# Reading an antibody interface with a TadE-like protein

A lone proline, its ring closed onto its own backbone, marks this site on a TadE-like protein. It sits in a helix, with loops and strands completing the surface.

Target sequence: MVLFFLAALQLGFALHVRNMLIENAVEGARYGARADSTPQLGAARTRELITASLTESYARDVSASVVTEGDAQVVRITVRAPLPILGPFGPSQSLTVSGRAYEEAQ

Starting antibody Fv: VH: QVQLVQSGAEVKKPGASVKVSCKAFGYTFTSHRMHWVRQAPGQGLEWVGWIKAGNGLTNYAQKFQGRVTMTRDTSISTAYMELSRLRSDDTAVYYCARMHDDPNDDYIWGQGTMVTVSS VL: DIQMTQSPSSVSASVGDRVTIACRASESVGTLLNWYQQRPGKAPQLLIAAASYLQSGVPSRFSGSGSGTDFTLTINSLQPEDFATYYCQQTGVAQVTFGGGTKLEIK

Structure prediction before any mutation:
Amino acid sequence: MVLFFLAALQLGFALHVRNMLIENAVEGARYGARADSTPQLGAARTRELITASLTESYARDVSASVVTEGDAQVVRITVRAPLPILGPFGPSQSLTVSGRAYEEAQ
Amino acid sequence: QVQLVQSGAEVKKPGASVKVSCKAFGYTFTSHRMHWVRQAPGQGLEWVGWIKAGNGLTNYAQKFQGRVTMTRDTSISTAYMELSRLRSDDTAVYYCARMHDDPNDDYIWGQGTMVTVSS
Amino acid sequence: DIQMTQSPSSVSASVGDRVTIACRASESVGTLLNWYQQRPGKAPQLLIAAASYLQSGVPSRFSGSGSGTDFTLTINSLQPEDFATYYCQQTGVAQVTFGGGTKLEIK
């Protein structure tokens, strides 16, 4: 009984953290996609948002890239963060999430 | 092998313009910004600007606004920097450099292009 | 423009010494601060990105620290190949700025 309850809490907390990381990655991607911005500044924005909403430990692996999709350039912000564990149980794994935004053209 | 190869040395008179080229090899040219940095003899590094190779958007240092134009030709993976109304204090080595948005990526510099402005 | 003040402008040191180079930004750049090494007649080489991320192939005697406005490059146990000029570079805004440089010379 206790093990199933802890597993349910761990899953709920992990999903909550995952959703927050995705939202912050999307916001950073939008910021970095602006004509007067850079993908690196987008990643910095995501780190700032994660630190403000969670903790700095979730913001230690945030990267930015530009990917070509058809004729468009896309800013991608990728966050790799430790899997949140509420107890001694659960895998020693990481969450990987990303946010995307189309880069502004002139 | 990732490499940036620049055009050869130039000698110009004051008031002229110079256009330096930078050809990129070994990576997706359109996914990166290209920076231009200069260094006068015996002096430090001075950032001139960048161009987003994918869409051609630019950002120039305040000092160079109105005198510098950065362009690129994606069909030959080549970036260009043109500096107009040259002065003797524009004499420098001009570097192109690929900047990465990921701190784990390599920064690659061209070999440099000497531009000499003399009367 | 964000001004980057680098100190000292030059330093004399011996092989085996520990050297610390400082870089101060006129406004916060977060951790978006890079360190370059330039040997005479060569293009600059990136040593450290994002204040503290040591680049591939860079010896572990190099380290970086700091955030906001105050940053430090430290070289432990200098080697003969470390005598060069060092530059900081901020990328915390779209317009990039270099520090004035620190020339590291053999005593």

Every structure and binding outcome here is computed rather than measured. Antibody residues carry VH or VL and are numbered sequentially along each chain; residues without a prefix are the target's. Each variant is compared with the parent, the best design so far.

At the start, the VH CDRs touch the target's loops around T38 and E103 and its strand at V66, while VL meets the helix at Q40 and A44.

## 1. VH K52Y and VL G92V

How does affinity with VH K52Y and VL G92V compare with the parent's? It is predicted to be far lower. In CDR-H2, VH K52 hydrogen-bonds to the backbone of R34 and S37 and forms a salt bridge with E103, while VL G92 in CDR-L3 grazes L41. The variant has no reliable pose. Either the lost charge or the added bulk could be responsible.

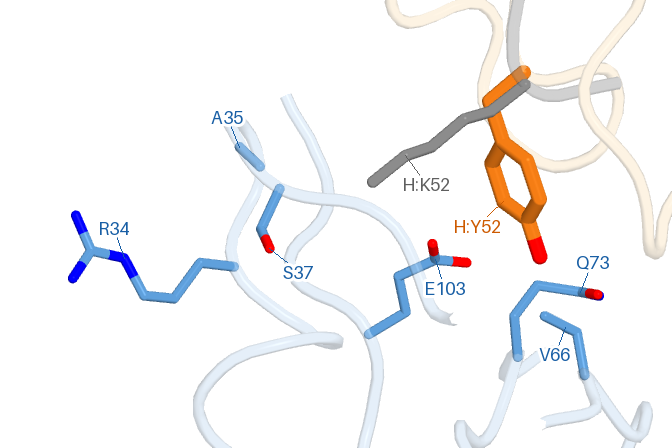
VH K52Y is laid onto the parent's pose near R34, S37 and E103, with the old side chain gray, the new one orange and target residues blue. Here and below, any dashes link polar atoms that lie close in one sampled model; the discussion ignores those that don't recur across predictions.

## 2. VH D101V

Is VH D101V a step forward or backward? A long step backward, by prediction. This CDR-H3 aspartate lightly touches P39, Q40 and A64, and with valine the complex cannot be placed confidently. Such faint contacts do not explain the loss.

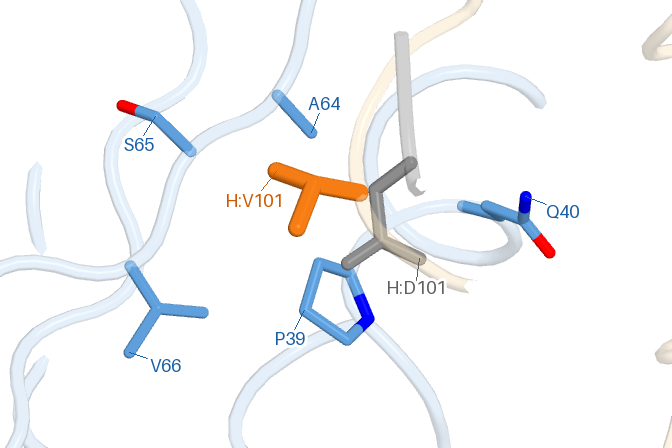
VH D101V is shown with P39, Q40 and A64.

## 3. VH K52R and VH L57I

Is VH K52R with VH L57I worth making for tighter binding? No, it is expected to bind far worse. Both positions face target loops, with VH L57 resting against A35 and Q106. The substitutions preserve charge and hydrophobicity yet leave the pose uncertain, suggesting that shape matters at one or both.

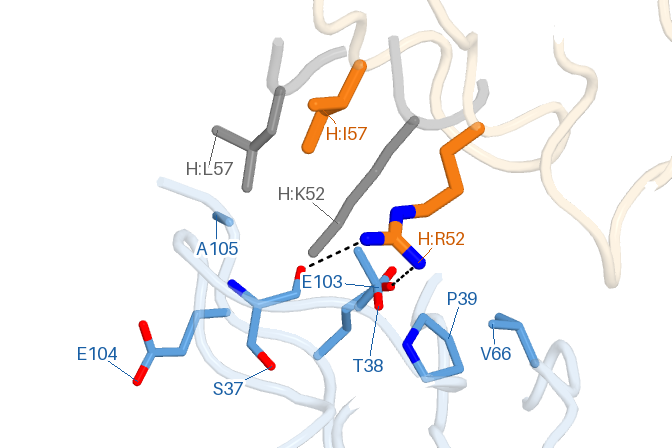
VH K52R and VH L57I appear with S37, E103 and A105.

## 4. VL T91M

Should VL T91M enhance or reduce affinity? It is expected to reduce it sharply. The CDR-L3 threonine hydrogen-bonds to Q40, and no dependable pose emerges with methionine. The longer side chain has no hydroxyl and probably makes a poor partner for the glutamine's amide.

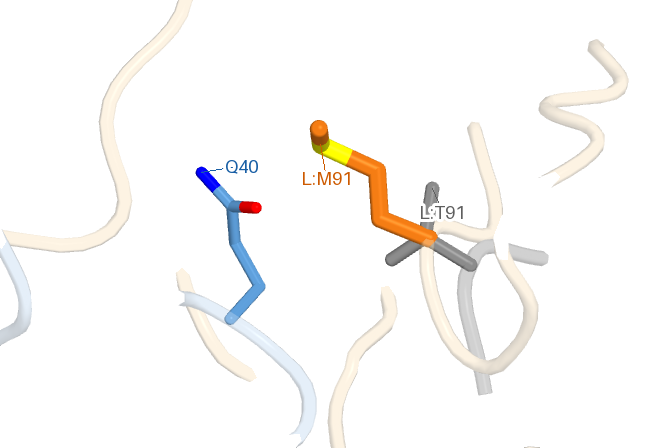
VL T91M is drawn beside Q40.

## 5. VH G54N and VL Y53W

Does binding go up, down or stay flat with VH G54N and VL Y53W? Far down, in the model. VH G54 in CDR-H2 only brushes Q73, as VL Y53 in CDR-L2 does R60. Both grow larger, and the pose becomes unclear. The contacts cannot tell us which is at fault.

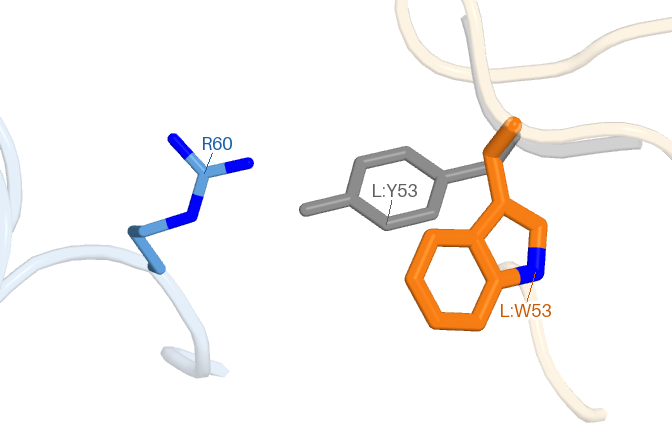
VL Y53W is overlaid on the parent's pose near R60.

## 6. VH L57I and VL G30E

What happens with VH L57I and VL G30E? Predicted binding gets much weaker. VL G30 in CDR-L1 has no steady target contact, VH L57 lies against A35 and Q106, and the variant finds no convincing pose. Isoleucine's branch near the backbone may fit poorly, but neither substitution is tested alone.

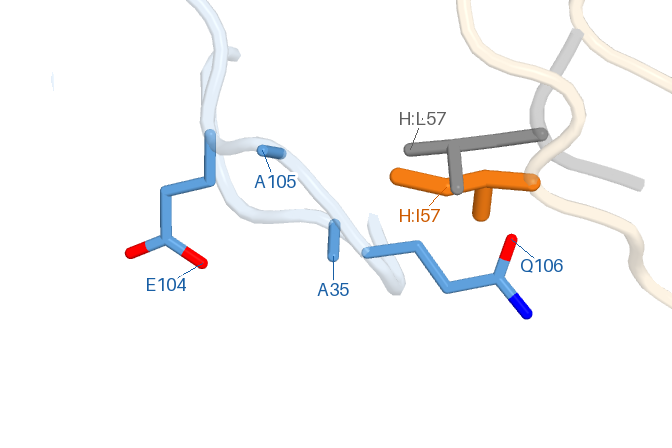
VH L57I is shown with A35, A105 and Q106.

## 7. VL G92I

How does affinity compare if only VL G92I is changed? It is computed to be far lower. The glycine just reaches L41, and isoleucine yields no trustworthy pose. As may also be true in variant 1, a branched side chain could crowd the interface or restrict the loop's backbone.

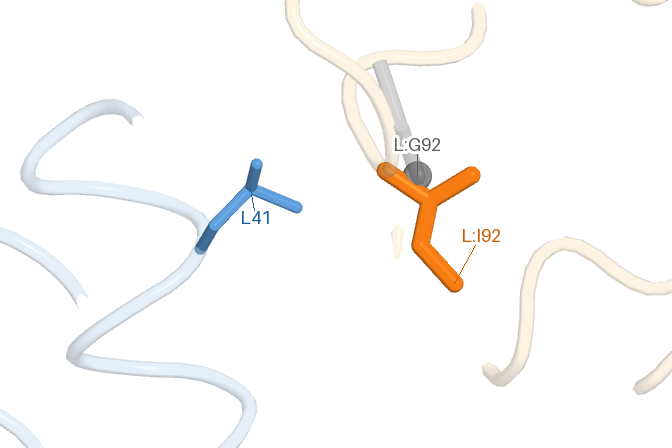
VL G92I appears beside L41.

## 8. VH K52E and VH N55Y

Do VH K52E and VH N55Y move the binder forward or back? Far back, according to the model. In the parent, VH K52 pairs with E103 and VH N55 hydrogen-bonds to the backbone of E104. The variant's placement is unresolved. Glutamate could repel E103, and tyrosine may be too large for the backbone bond.

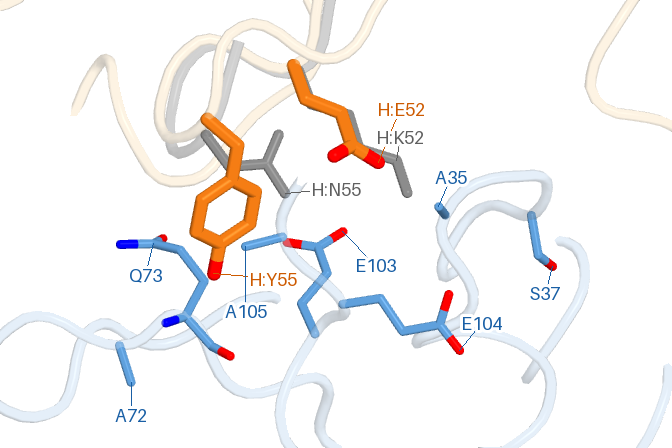
VH K52E and VH N55Y are laid onto the parent's pose near S37, E103 and E104.

## 9. VH S31Q

Is VH S31Q worth synthesizing for tighter binding? Likely yes, as the predicted gain is large. The CDR-H1 serine hydrogen-bonds to the backbone of V66. Glutamine instead lies against V66 and hydrogen-bonds to T68, so its length appears to supply both packing and a polar contact along the strand. This variant becomes the parent.

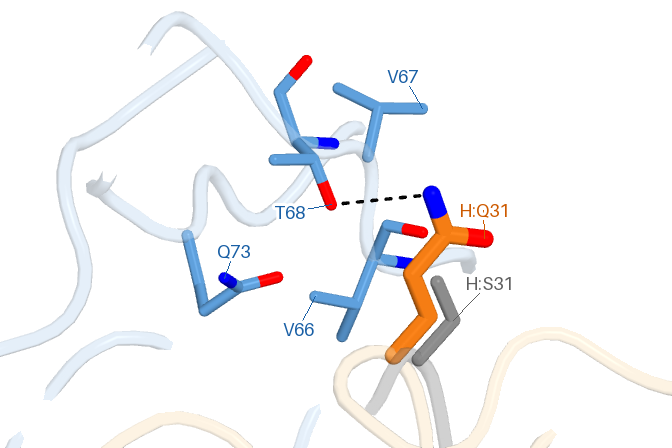
VH S31Q is shown with V66, V67 and T68.

## 10. VH D101F

Is VH D101F expected to enhance or reduce affinity? To reduce it greatly. In this parent the aspartate rests against P39 and Q40, whereas phenylalanine leaves no reliable pose. In these surroundings, removing the charge or adding a hydrophobic group seems costly, as in variant 2.

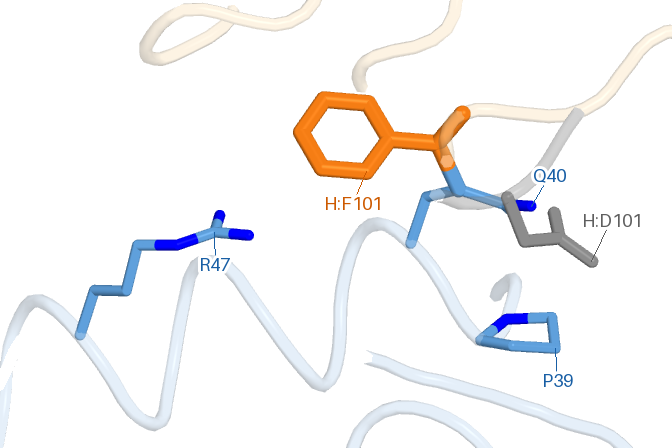
VH D101F is drawn with P39, Q40 and R47.

## 11. VH R33Y

Up, down or flat: where does VH R33Y take binding? Down, by prediction. The CDR-H1 arginine leans on T38. Tyrosine covers T38 and P39 and hydrogen-bonds to E103 and the backbone of S37, while VH L57 picks up A105. However, VH Q31 loses its bond to T68, which may outweigh the additions. More contacts need not mean a better design.

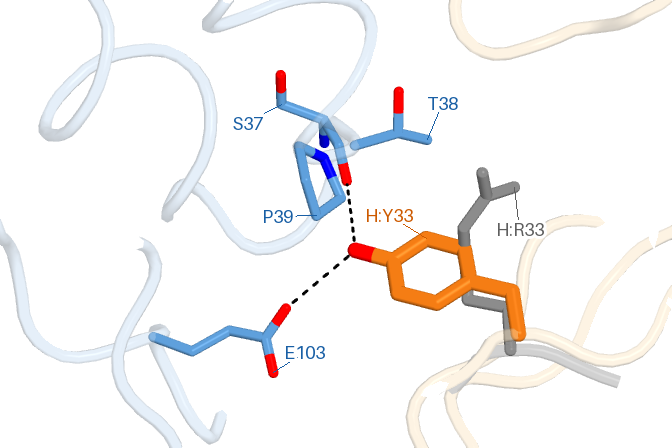
VH R33Y appears with S37, T38, P39 and E103.

## 12. VH R33Y and VH D101F

What happens when VH R33Y and VH D101F come together? Modelled binding improves, and both are carried forward. VH Y33 adds P39 to its T38 contact and hydrogen-bonds to E103. VH F101 leaves Q40 and spans from P39 to the strand at A64, S65 and V66. VH Q31 gains contact with V67, although VH K52 loses its salt bridge.

Each substitution alone harms the same parent, so the benefit belongs to the pair. Perhaps the arginine and aspartate balance each other's charge, and replacing just one strands the other. Replacing both also brings aromatic rings against the proline, a generally favorable arrangement.

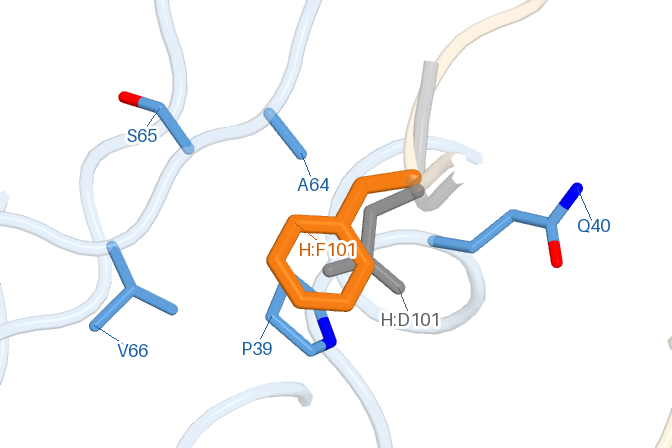
VH D101F is shown with P39, A64, S65 and V66.

## 13. VH Q31K

How does VH Q31K compare with the new parent? Its predicted affinity is far lower. Glutamine contacts V66 and V67 and hydrogen-bonds to T68, but lysine merely skims V66. Length alone seems insufficient, and a neutral amide apparently suits this strand better than a charged tip.

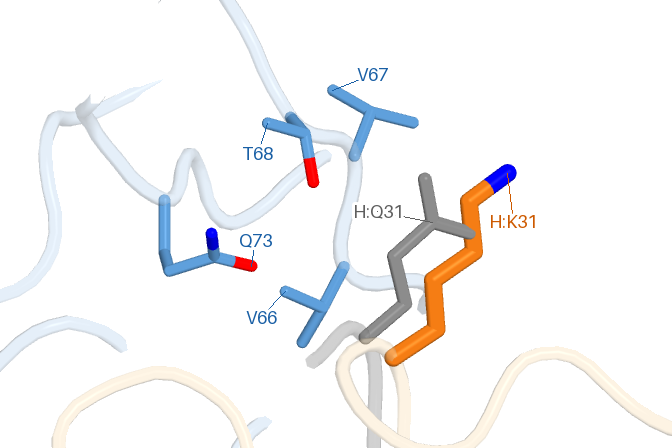
VH Q31K is drawn with V66, V67 and T68.

## 14. VL L32V

Would VL L32V be an advance or a setback? A large predicted setback. The CDR-L1 leucine sits against Q40, and with valine the pose is uncertain. One carbon shorter, valine may fail to reach the helix.

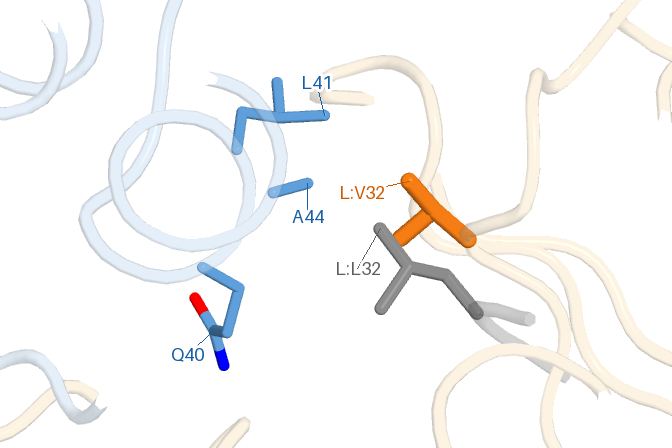
VL L32V appears with Q40, L41 and A44.

## 15. VH D102V

Is VH D102V worth making to tighten binding? No, it is predicted to bind far worse. This CDR-H3 aspartate lies against S63, and the variant cannot be positioned with confidence. A branched, nonpolar side chain may suit the serine poorly or disturb the loop.

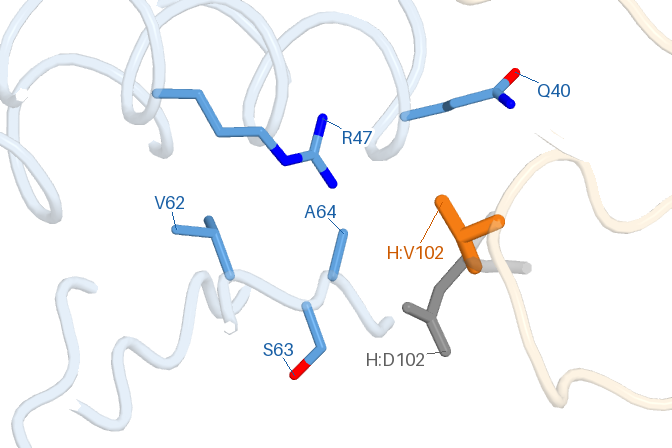
VH D102V is overlaid on the parent's pose near R47, S63 and A64.

## 16. VH H100G

Should VH H100G enhance or reduce affinity? It is expected to enhance it. The CDR-H3 histidine only grazes Q40, and glycine makes no lasting target contact, but nearby VH D102 gains a hydrogen bond to the backbone of A64. Removing the side chain may let the loop settle against the strand. This variant becomes the parent.

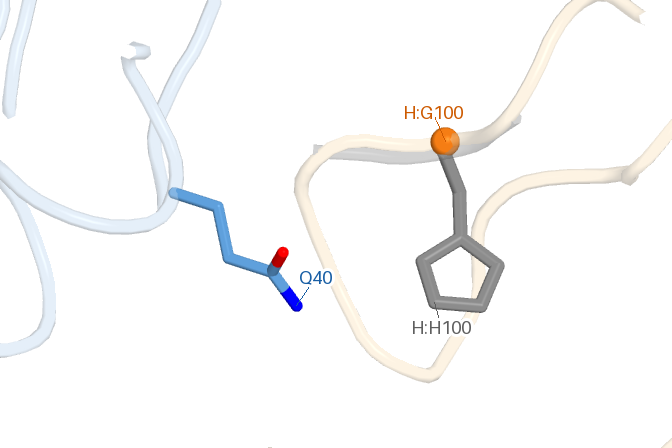
VH H100G is shown beside Q40.

## 17. VL T91H

Is binding up, down or flat with VL T91H? About flat in the model, so the parent keeps threonine. Histidine also hydrogen-bonds to Q40, though VL L32 loses its contact there. Set beside the methionine result, this suggests that hydrogen bonding matters more here than size.

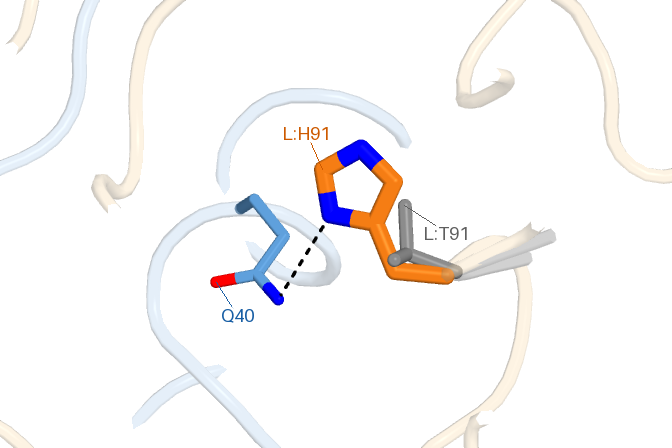
VL T91H is drawn with Q40.

## 18. VH F101T

What happens to binding with VH F101T? It is predicted to weaken greatly, and phenylalanine stays. Threonine still touches P39 and A64 but no longer reaches V66. It gains a hydrogen bond to the backbone of A64 as VH D102 loses its own, an exchange that apparently cannot replace the ring's broad packing.

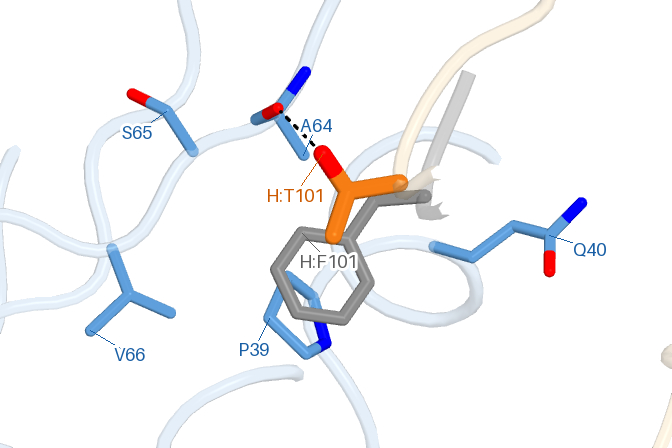
VH F101T appears with P39, A64 and V66.

## The best design and what the target wants

Variant 16 is the best overall, with a confidently modelled interface and far better predicted binding than the start. It carries VH S31Q, VH R33Y, VH H100G and VH D101F, with VL unchanged.

Final sequences: VH: QVQLVQSGAEVKKPGASVKVSCKAFGYTFTQHYMHWVRQAPGQGLEWVGWIKAGNGLTNYAQKFQGRVTMTRDTSISTAYMELSRLRSDDTAVYYCARMGFDPNDDYIWGQGTMVTVSS VL: DIQMTQSPSSVSASVGDRVTIACRASESVGTLLNWYQQRPGKAPQLLIAAASYLQSGVPSRFSGSGSGTDFTLTINSLQPEDFATYYCQQTGVAQVTFGGGTKLEIK

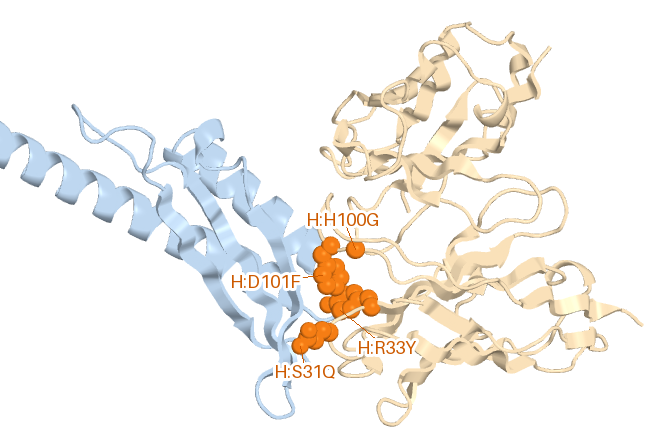
The whole final complex shows the target in pale blue and the binder in pale orange, with side chains that differ from the start as orange spheres.

The predictions favor aromatic rings around P39, introduced together: tyrosine at VH 33, which also bonds to E103, and phenylalanine at VH 101, which extends to A64 and V66. Along that strand they favor a long, neutral amide at VH 31 to reach T68, and aspartate at VH 102, apparently helped by glycine at VH 100. At Q40 they favor leucine at VL 32 and a hydrogen-bonding side chain, threonine or histidine, at VL 91.

Against the target's loops, the best model keeps VH W50 on T38, VH K52 and VH N55 bonded to backbone, and VH L57 against A35, A105 and Q106. The evidence here is thinner, since the tryptophan is never varied and the others change only in pairs.

The predictions disfavor lysine at VH 31, threonine at VH 101, valine at VH 102 or VL 32, methionine at VL 91 and branched bulk at VL 92. They also warn against replacing only one of the starting charges at VH 33 and VH 101, so these positions are best designed as a pair.